The starting design is a 64-residue minibinder that lays three helices against a largely helical surface of the flagellar protein FliS, from a Gammaproteobacteria bacterium. Nothing here was measured at the bench: the structures and the effects on binding are all computational predictions.

Target sequence: MNTNVAANAYRSVKRASIAEGSTPHSLISQLYIGAIDSIAVLINADTQNTQLRTHHINKSVAIINELQASLHRPDEDEIAGNLFSLYAYIVDQLQLERKNDNNADLQACLSILNSLQGAWSEITIAESSQ

Starting binder sequence: DLRDILERFSANPEEFRRALRSQLDRLENGDDDDDDEARRRVRRARRVVDAIDNGDDDFDFRRR

The predicted pose of the binder on its target:
């Protein structure tokens, strides 16, 4: 009895995951959101909580490195090169934060990432409508 | 340098959106010379996303 209902529900969830959770657009969106969330935790973290801070620095650096790695021809395409430079700036700030350097500007990192995520979200809306 | 980039994108949001669309097209479709690389980028991105979802410590393991 329940196997037919469960199989159909499983198929529907798996199909939705493939269409939404596994598309390149969705993967990049999740990277932006993950980095934003992780850096927000850093901003609010107690500076003495070394374990929490190290975890979120490592997490956000890994996410930004993957965003950089996803760029197509950043050494040849001016716009991709500009995006690469923005990501490099964010990594630099996170490494300053790792060293407890007061010059780290994590708010600037969030501002850049929120702008990128917002613009990234807009390109899906345009494509989906047609 | 960085400030110039940010100012250009802020002043020209449609240009910025087109650039992001071009990057998305390369991830979705690749081109004939880079198709295997586009697939590898997508696989790597998925592994990082899976690590985020799992609350995993594998982040140091995923350098590329």
């Amino acid at each position: 009895m329940n196997t037919n209902v469960a199989a159909n529900a499983y198929r529907s969830v798996k199909r939705a995951s493939i269409a939404e959770g596994s598309t390149p657009h969705s993967l990049i969106s999740q990277l932006y959101i993950g980095a934003i969330d992780s850096i927000a935790v850093l901003i609010n973290a107690d500076t003495q909580n070394t374990q929490l801070r190290t975890h979120h620095i490592n997490k956000s650096v890994a996410i930004i490195n993957e965003l950089q790695a996803s760029l197509h021809r950043p050494d040849e395409d001016e716009i991709a090169g500009n995006l690469f430079s923005l990501y490099a700036y964010i990594v630099d700030q996170l490494q300053l934060e790792r060293k407890n350097d007061n010059n780290a500007d994590l708010q600037a990192c969030l501002s850049i990432l929120n702008s990128l995520q917002g613009a990234w979200s807009e390109i899906t809306i345009a494509e989906s409508s047609q | 340098d960085l400030r110039d980039i940010l100012e250009r994108f802020s002043a020209n949001p449609e240009e910025f959106r087109r650039a992001l669309r071009s990057q998305l097209d390369r991830l979705e479709n690749g081109d004939d010379d880079d198709d295997d690389e586009a697939r590898r980028r997508v696989r790597r991105a998925r592994r990082v996303v899976d690590a985020i979802d799992n609350g995993d410590d594998d982040f140091d393991f995923r350098r590329r």

Binder helix 1 puts L2, I5, L6 and F9 around target L86, while its R8 forms a salt bridge with target E78. Helix 2 sets F16, L20 and L24 along a hydrophobic stretch that includes target L116, A119, W120 and I123. Helix 3 uses A45, V48, V49 and I52 to cover a patch made of target L27, L31, I63 and E66. Each mutant is built from the best design so far, the incumbent, and compared with it. Swaps always refer to binder positions.

The first mutant combines I5F and L20V. In helix 1, I5 rests on target N82 and L86, and in helix 2, L20 sits among target L83, A119, W120 and I123. By the score, the pair is far inferior to the starting design. No reliable bound arrangement emerges, so there are no new contacts to inspect. Phenylalanine could crowd its site, or the shorter valine could leave a gap, but this mutant cannot separate the two.

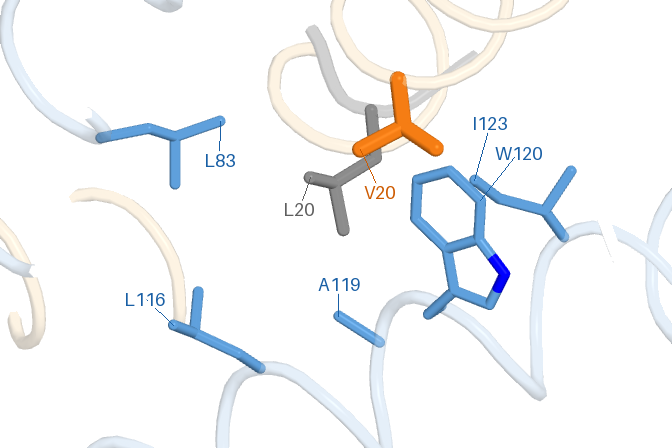
The L20V swap, with the old side chain in gray, the new one in orange, and target L83, L116, A119, W120 and I123 in blue. Only one of the repeated predictions is pictured each time, with dashes for its possible hydrogen bonds; the discussion ignores those that don't recur across predictions.

Next, L20V is paired with D31E, at a loop aspartate that only brushes target H72 and R73. This mutant is also far inferior, and again it cannot be placed on the target with confidence. The shared swap makes L20V the likelier culprit, though it has not been isolated. Valine has less reach than leucine, and its branch next to the backbone suits a helix less well.

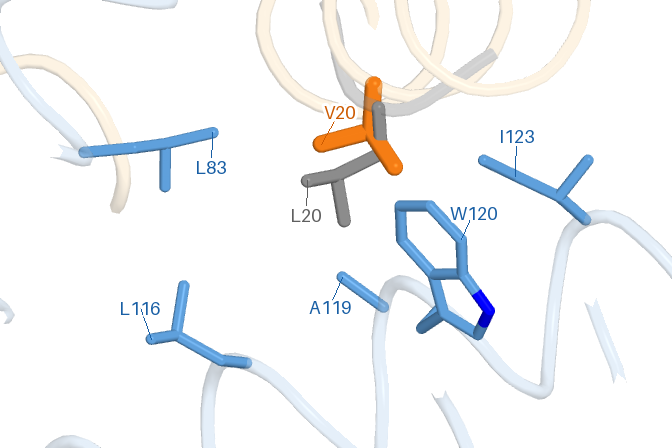
L20V beside target L83, L116, A119, W120 and I123.

E28M replaces a helix 2 glutamate that leans on target P24. The score rates it inferior. Methionine keeps the proline contact without finding another. Elsewhere, binder R17 and R21 pick up target E122 and I123 respectively, and binder F9 loses target I79. Possibly the position is too exposed to reward a nonpolar side chain, but the contacts give no clear explanation.

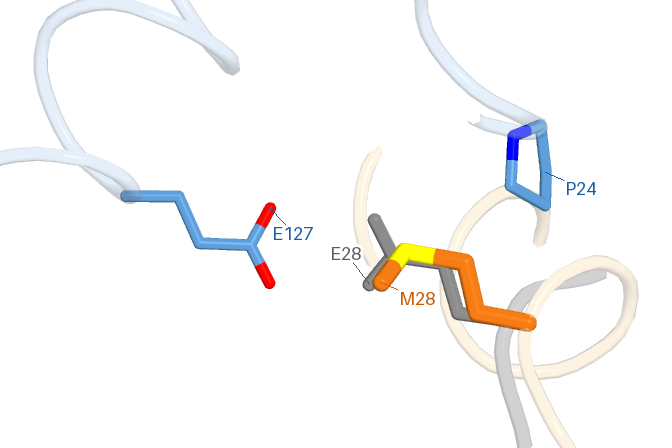
E28M with target P24 and E127.

In helix 3, A45I changes an alanine that touches target L27 and E66 and hydrogen bonds to that glutamate through its backbone. The mutant is superior by the score and becomes the incumbent. Isoleucine lies against target L27 and L31, giving up the E66 contacts. Binder F16 also gains target I79, binder D31 hydrogen bonds to target H72, and binder F61 reaches target A62. The likely reason is that alanine left room beside two leucines, and a larger aliphatic side chain fills it.

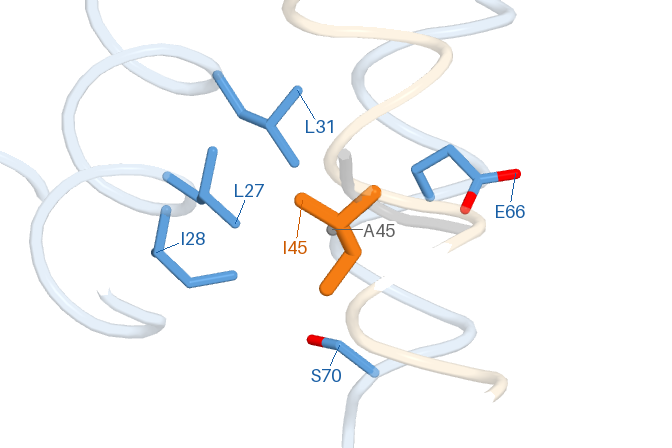
A45I among target L27, I28, L31, E66 and S70.

With I45 in place, the next mutant carries Q23Y and I45M. Binder Q23, in helix 2, touches target H72 and hydrogen bonds to its backbone, while the isoleucine holds target L27 and L31. The result is about level with the incumbent, so neither swap is kept. Tyrosine retains the hydrogen bond and spreads over target L71, H72, D77, I79, A80, L83 and W120. Methionine keeps both leucines and adds target P24, I28, E66 and S70. However, binder F9 and F16 both come off target I79, and F9 also leaves target N82, so losses nearby may cancel the local gains.

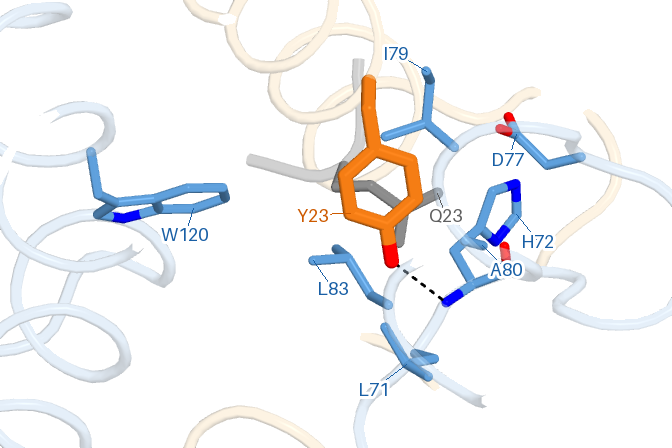
Q23Y with target L71, H72, D77, I79, A80, L83 and W120.

L27F puts a ring in place of the binder's helix 2 leucine that contacts target I28. It comes out far inferior by the score. The phenylalanine meets target P24 and S70 instead, and three other binder residues lose partners: F9 leaves target I79, V42 leaves target P24, and I45 leaves target L27. That pattern suggests the ring is too bulky here and disturbs the seating of helix 3.

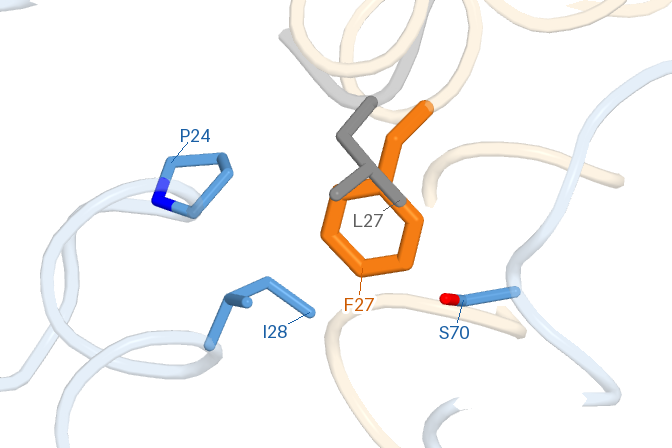
L27F alongside target P24, I28 and S70.

R46L concerns a helix 3 arginine that lies on target L27 and hydrogen bonds to the backbone of target S22. This one is inferior to the incumbent. Leucine preserves the nonpolar contact, but its side chain cannot donate a hydrogen bond. Binder F16 gains target L116, and binder R62 loses target N58. Arginine probably does two jobs here, packing with its stem and bonding with its tip, and leucine can do only the first.

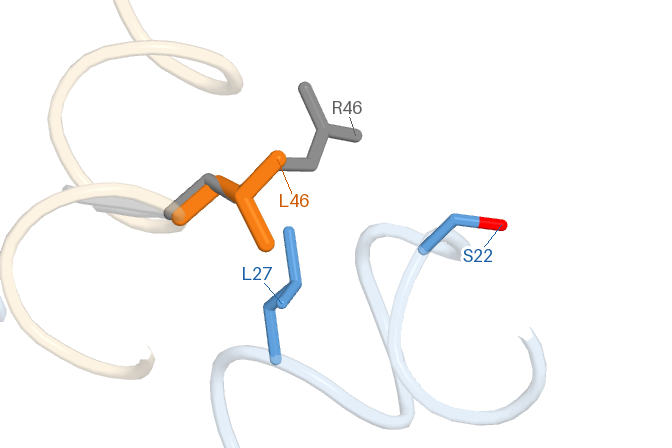
R46L next to target S22 and L27.

L20P revisits the helix 2 leucine, which in the incumbent contacts target A119, W120 and I123. The score finds it far inferior, and the prediction yields no trustworthy complex. Proline lacks the backbone NH needed for helical hydrogen bonding and has little of leucine's reach, so it probably damages both the helix and its fit to the target.

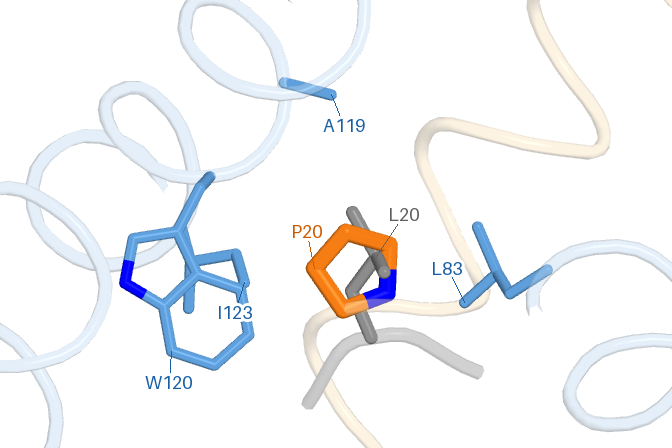
L20P with target L83, A119, W120 and I123.

Another mutant joins L20W, at that same leucine, to D53Y, at a helix 3 aspartate that grazes target Q30. Together they are far inferior by the score. Tryptophan keeps target W120 and I123 and reaches Y32 and L83, but loses A119. Binder L24 comes off target I123, and binder V42 off target P24. The tyrosine only skims target I18 and Q30. Crowding by tryptophan is the more plausible cause, although the two swaps are confounded. Taken with valine and proline, it suggests that position 20 needs something close to leucine's size and shape.

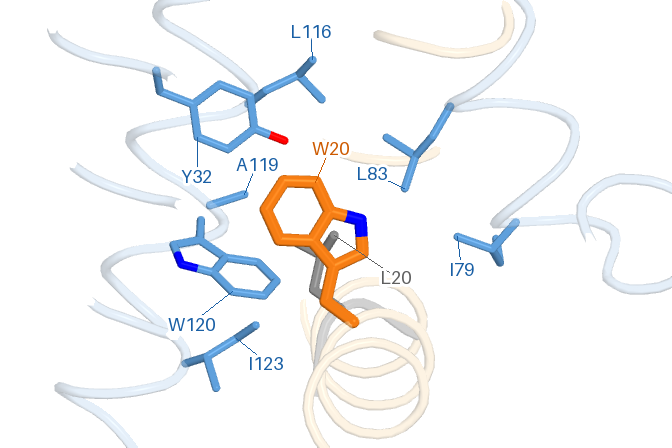
L20W among target Y32, I79, L83, L116, A119, W120 and I123.

R44Q neutralizes a helix 3 arginine that lies against target E66 and forms a salt bridge with it. The score is essentially unchanged, and the incumbent stays. Glutamine hardly reaches the glutamate, and the hydrogen bond from binder D31 to target H72 disappears too. The salt bridge seems to contribute little overall, as is common when water competes for both charges.

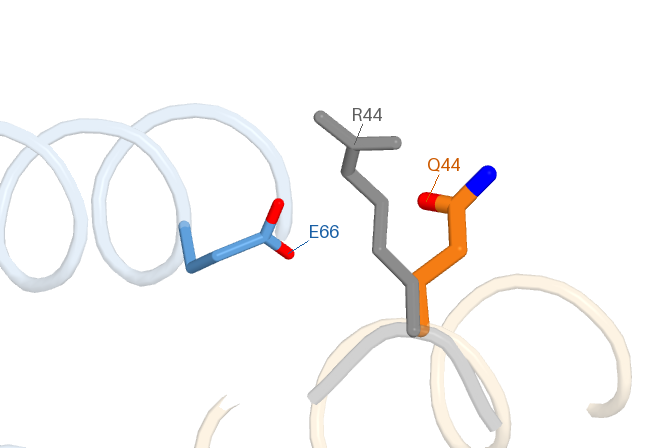
R44Q and target E66.

Q23Y now appears alone, replacing the glutamine that touches target H72 and bonds to its backbone. By the score it is far inferior. The ring contacts target L71, L83 and W120 but makes no bond to H72. Binder R26 also leaves that histidine and forms a salt bridge with target D77. Losing the hold on this target loop may be the cost. With I45M present, the same tyrosine kept the bond and the mutant broke even, so its effect appears to depend on what occupies position 45.

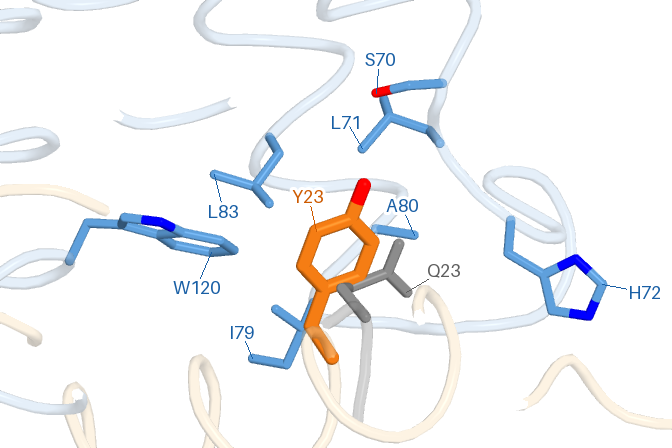
Q23Y with target S70, L71, H72, I79, A80, L83 and W120.

D57S alters a loop aspartate in marginal contact with target H55. It roughly ties with the incumbent and is not carried forward. Serine has no persistent partner on the target, while binder V48 gains target I63 and binder F61 loses target K59. So light a contact presumably leaves little to lose.

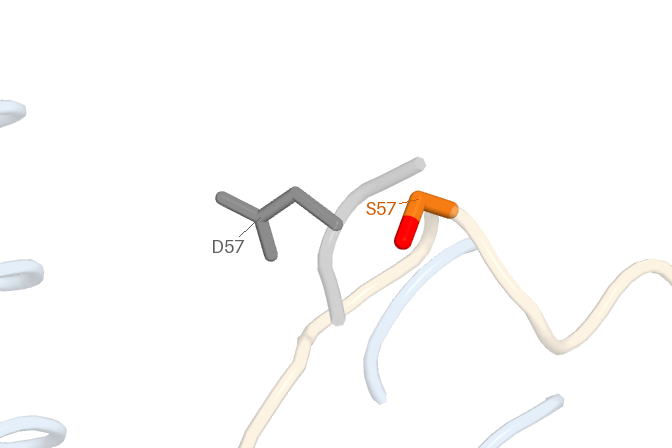
D57S with the old binder laid onto the new pose and no target residue near enough to draw.

L24Y and V48Q arrive together. In helix 2, L24 nestles among target P24, H25, W120 and I123, and in helix 3, V48 touches target L31 and E66. The double mutant proves far inferior, with no dependable pose to examine. Tyrosine may overfill the leucine's site, and glutamine brings a polar amide to a partly hydrophobic patch. Either or both could be responsible.

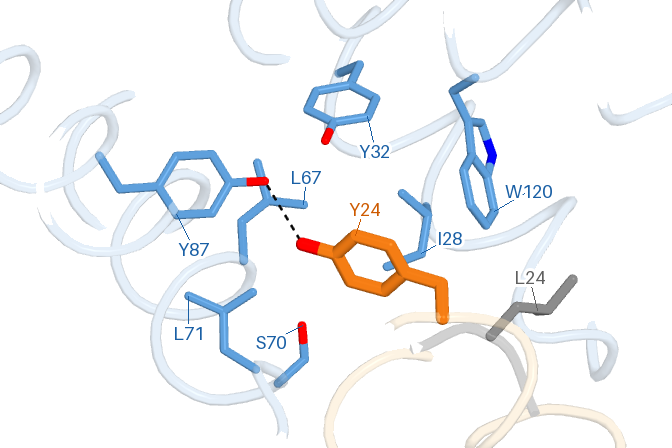
L24Y with target I28, Y32, L67, S70, L71, Y87 and W120.

At the start of helix 1, L2F replaces a leucine resting on target L86 and Y89. The score rates this mutant superior, so the incumbent now carries L2F and A45I. Phenylalanine keeps target Y89 and trades L86 for A108 and I112. Elsewhere, binder F59 gains target K59, while binder L6 and R62 lose target L86 and N58 respectively. A broad ring likely suits this spot because it can span from the tyrosine to the nonpolar residues beyond it.

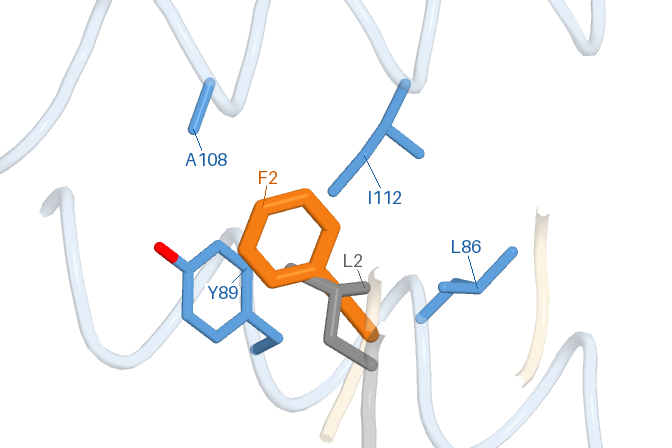
L2F beside target L86, Y89, A108 and I112.

D53Y is then made by itself, at the aspartate that sits just within reach of target Q30. It is on a par with the incumbent and is not retained. Tyrosine now lies against target Q30 and hydrogen bonds to the backbone of Q30 and G34, while binder R46 gains target A19 and binder F59 loses target K59. The extra contacts bring no clear gain in predicted binding. The tie does support blaming tryptophan in the earlier pairing with L20W, though the background has since changed.

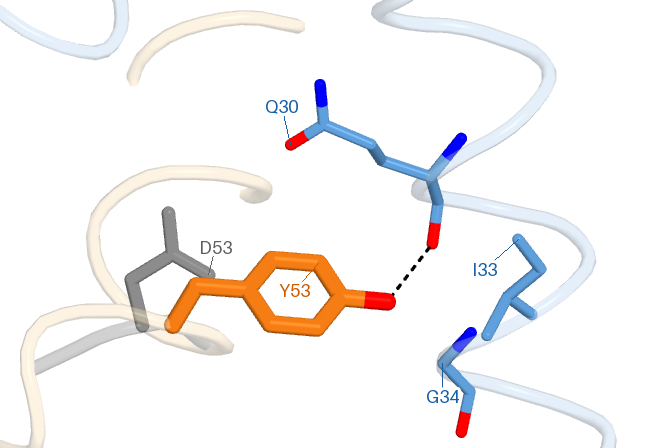
D53Y with target Q30, I33 and G34.

The next pair is F16L and V48L. Binder F16, in helix 2, contacts target I79 and A119, and binder V48 contacts target L31 and E66. This mutant is superior by the score, and both swaps join the incumbent. L16 settles against target L83, L116 and A119, and L48 adds target A62 and I63 to the valine's contacts. Binder F9 gains target L86 and L116. Binder S22 now hydrogen bonds to target H72 as binder Q23 lets go of it, and binder V42 loses target P24. A slimmer residue at 16 may let its neighbors seat better, while a longer one at 48 may fill spare room. Neither swap can be credited alone.

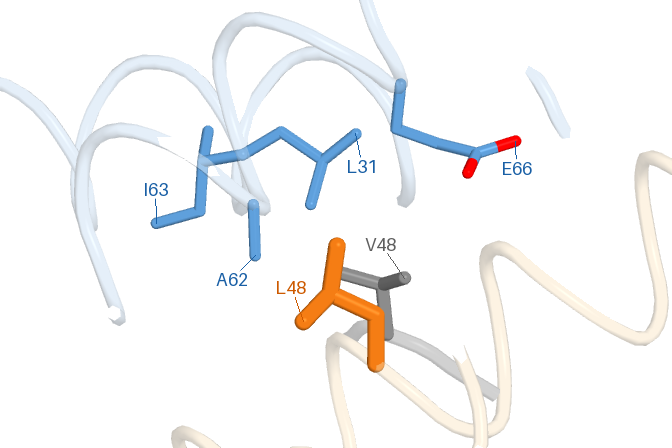
V48L among target L31, A62, I63 and E66.

D50E lengthens a helix 3 aspartate that has no lasting contact with the target. The score hardly moves, and the aspartate stays. Glutamate finds no steady partner either, although binder F59 picks up target A62. That is the expected result of keeping the same charge at a position outside the interface.

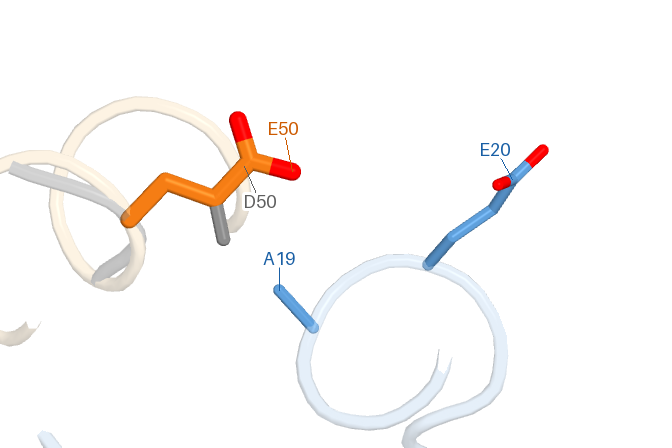
D50E with target A19 and E20.

D53T returns to the aspartate at the fringe of target Q30. The mutant is neither superior nor inferior to any clear degree, so it is set aside. Threonine makes the same glancing contact. Binder F61 gains target H55, while binder L27, L48 and F59 lose target S70, A62 and K59 respectively. Those shifts apparently add up to little.

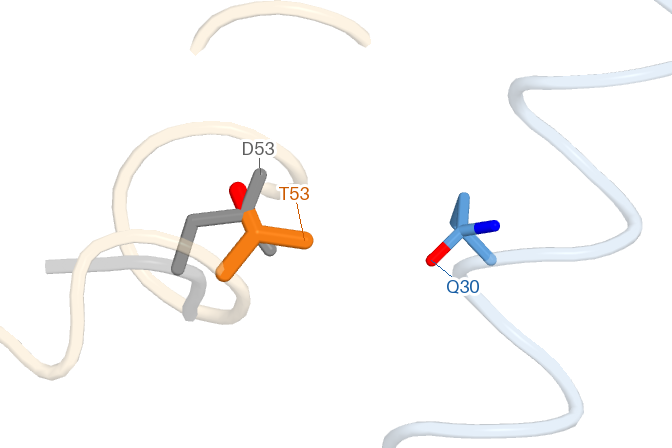
D53T next to target Q30.

D53E is combined with F59Y, changing that same aspartate along with a loop phenylalanine that lies on target H55 and K59. By the score the pair is about even with the incumbent, which remains in place. Glutamate still only brushes target Q30, and tyrosine makes no stable target contact. Binder F61 takes up target H55 and binder R62 reaches target N58, so the binder's tail may compensate by rearranging.

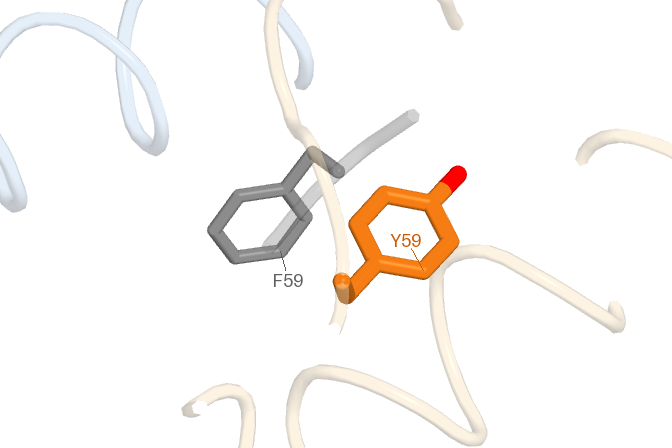
F59Y with the old binder laid onto the new pose and no target residue close enough to show.

The best design overall carries L2F, F16L, A45I and V48L. It is far superior to the starting design by the score, and its interface is predicted with confidence.

Final binder sequence: DFRDILERFSANPEELRRALRSQLDRLENGDDDDDDEARRRVRRIRRLVDAIDNGDDDFDFRRR

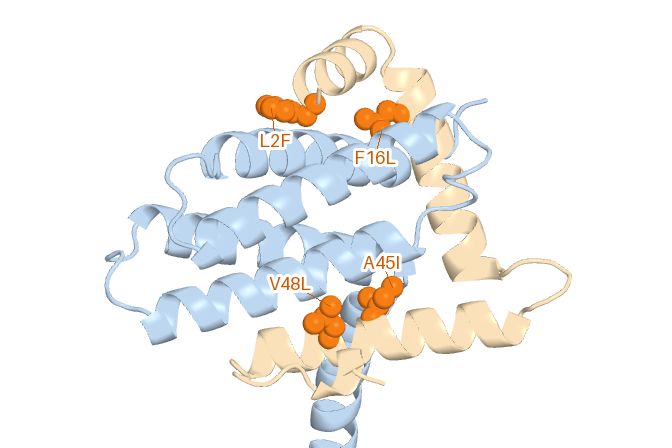
The whole final complex, with the target in pale blue, the binder in pale orange and the side chains that differ from the start as orange spheres.

Against FliS, the predictions favor well-sized hydrophobic side chains on all three binder helices. On helix 1, that means phenylalanine at position 2 against target Y89, A108 and I112, with binder F9 covering the area around target L83 and L86. On helix 2, leucines at 16, 20 and 24 follow the surface around target A119, W120 and I123, and leucine at 27 meets target P24 and I28. On helix 3, isoleucine at 45 and leucine at 48 fill the patch around target L27, L31 and I63, bearing in mind that the leucines at 16 and 48 were only tested together. Among the polar residues, the predictions favor keeping binder R46 for its bond to the backbone of target S22, and glutamine over tyrosine at 23 when position 45 is isoleucine.

They disfavor an aromatic ring at binder position 27, methionine at 28 and proline at 20. Mutants with valine or tryptophan at 20, or with tyrosine at 24 plus glutamine at 48, also fare badly, though each involves a pair of swaps. The changes tried at binder positions 44, 50, 53, 57 and 59 point to a tolerant rim with little to gain. Predicted binding improves with the fit of the nonpolar core, and a longer list of contacts does not guarantee a better fit.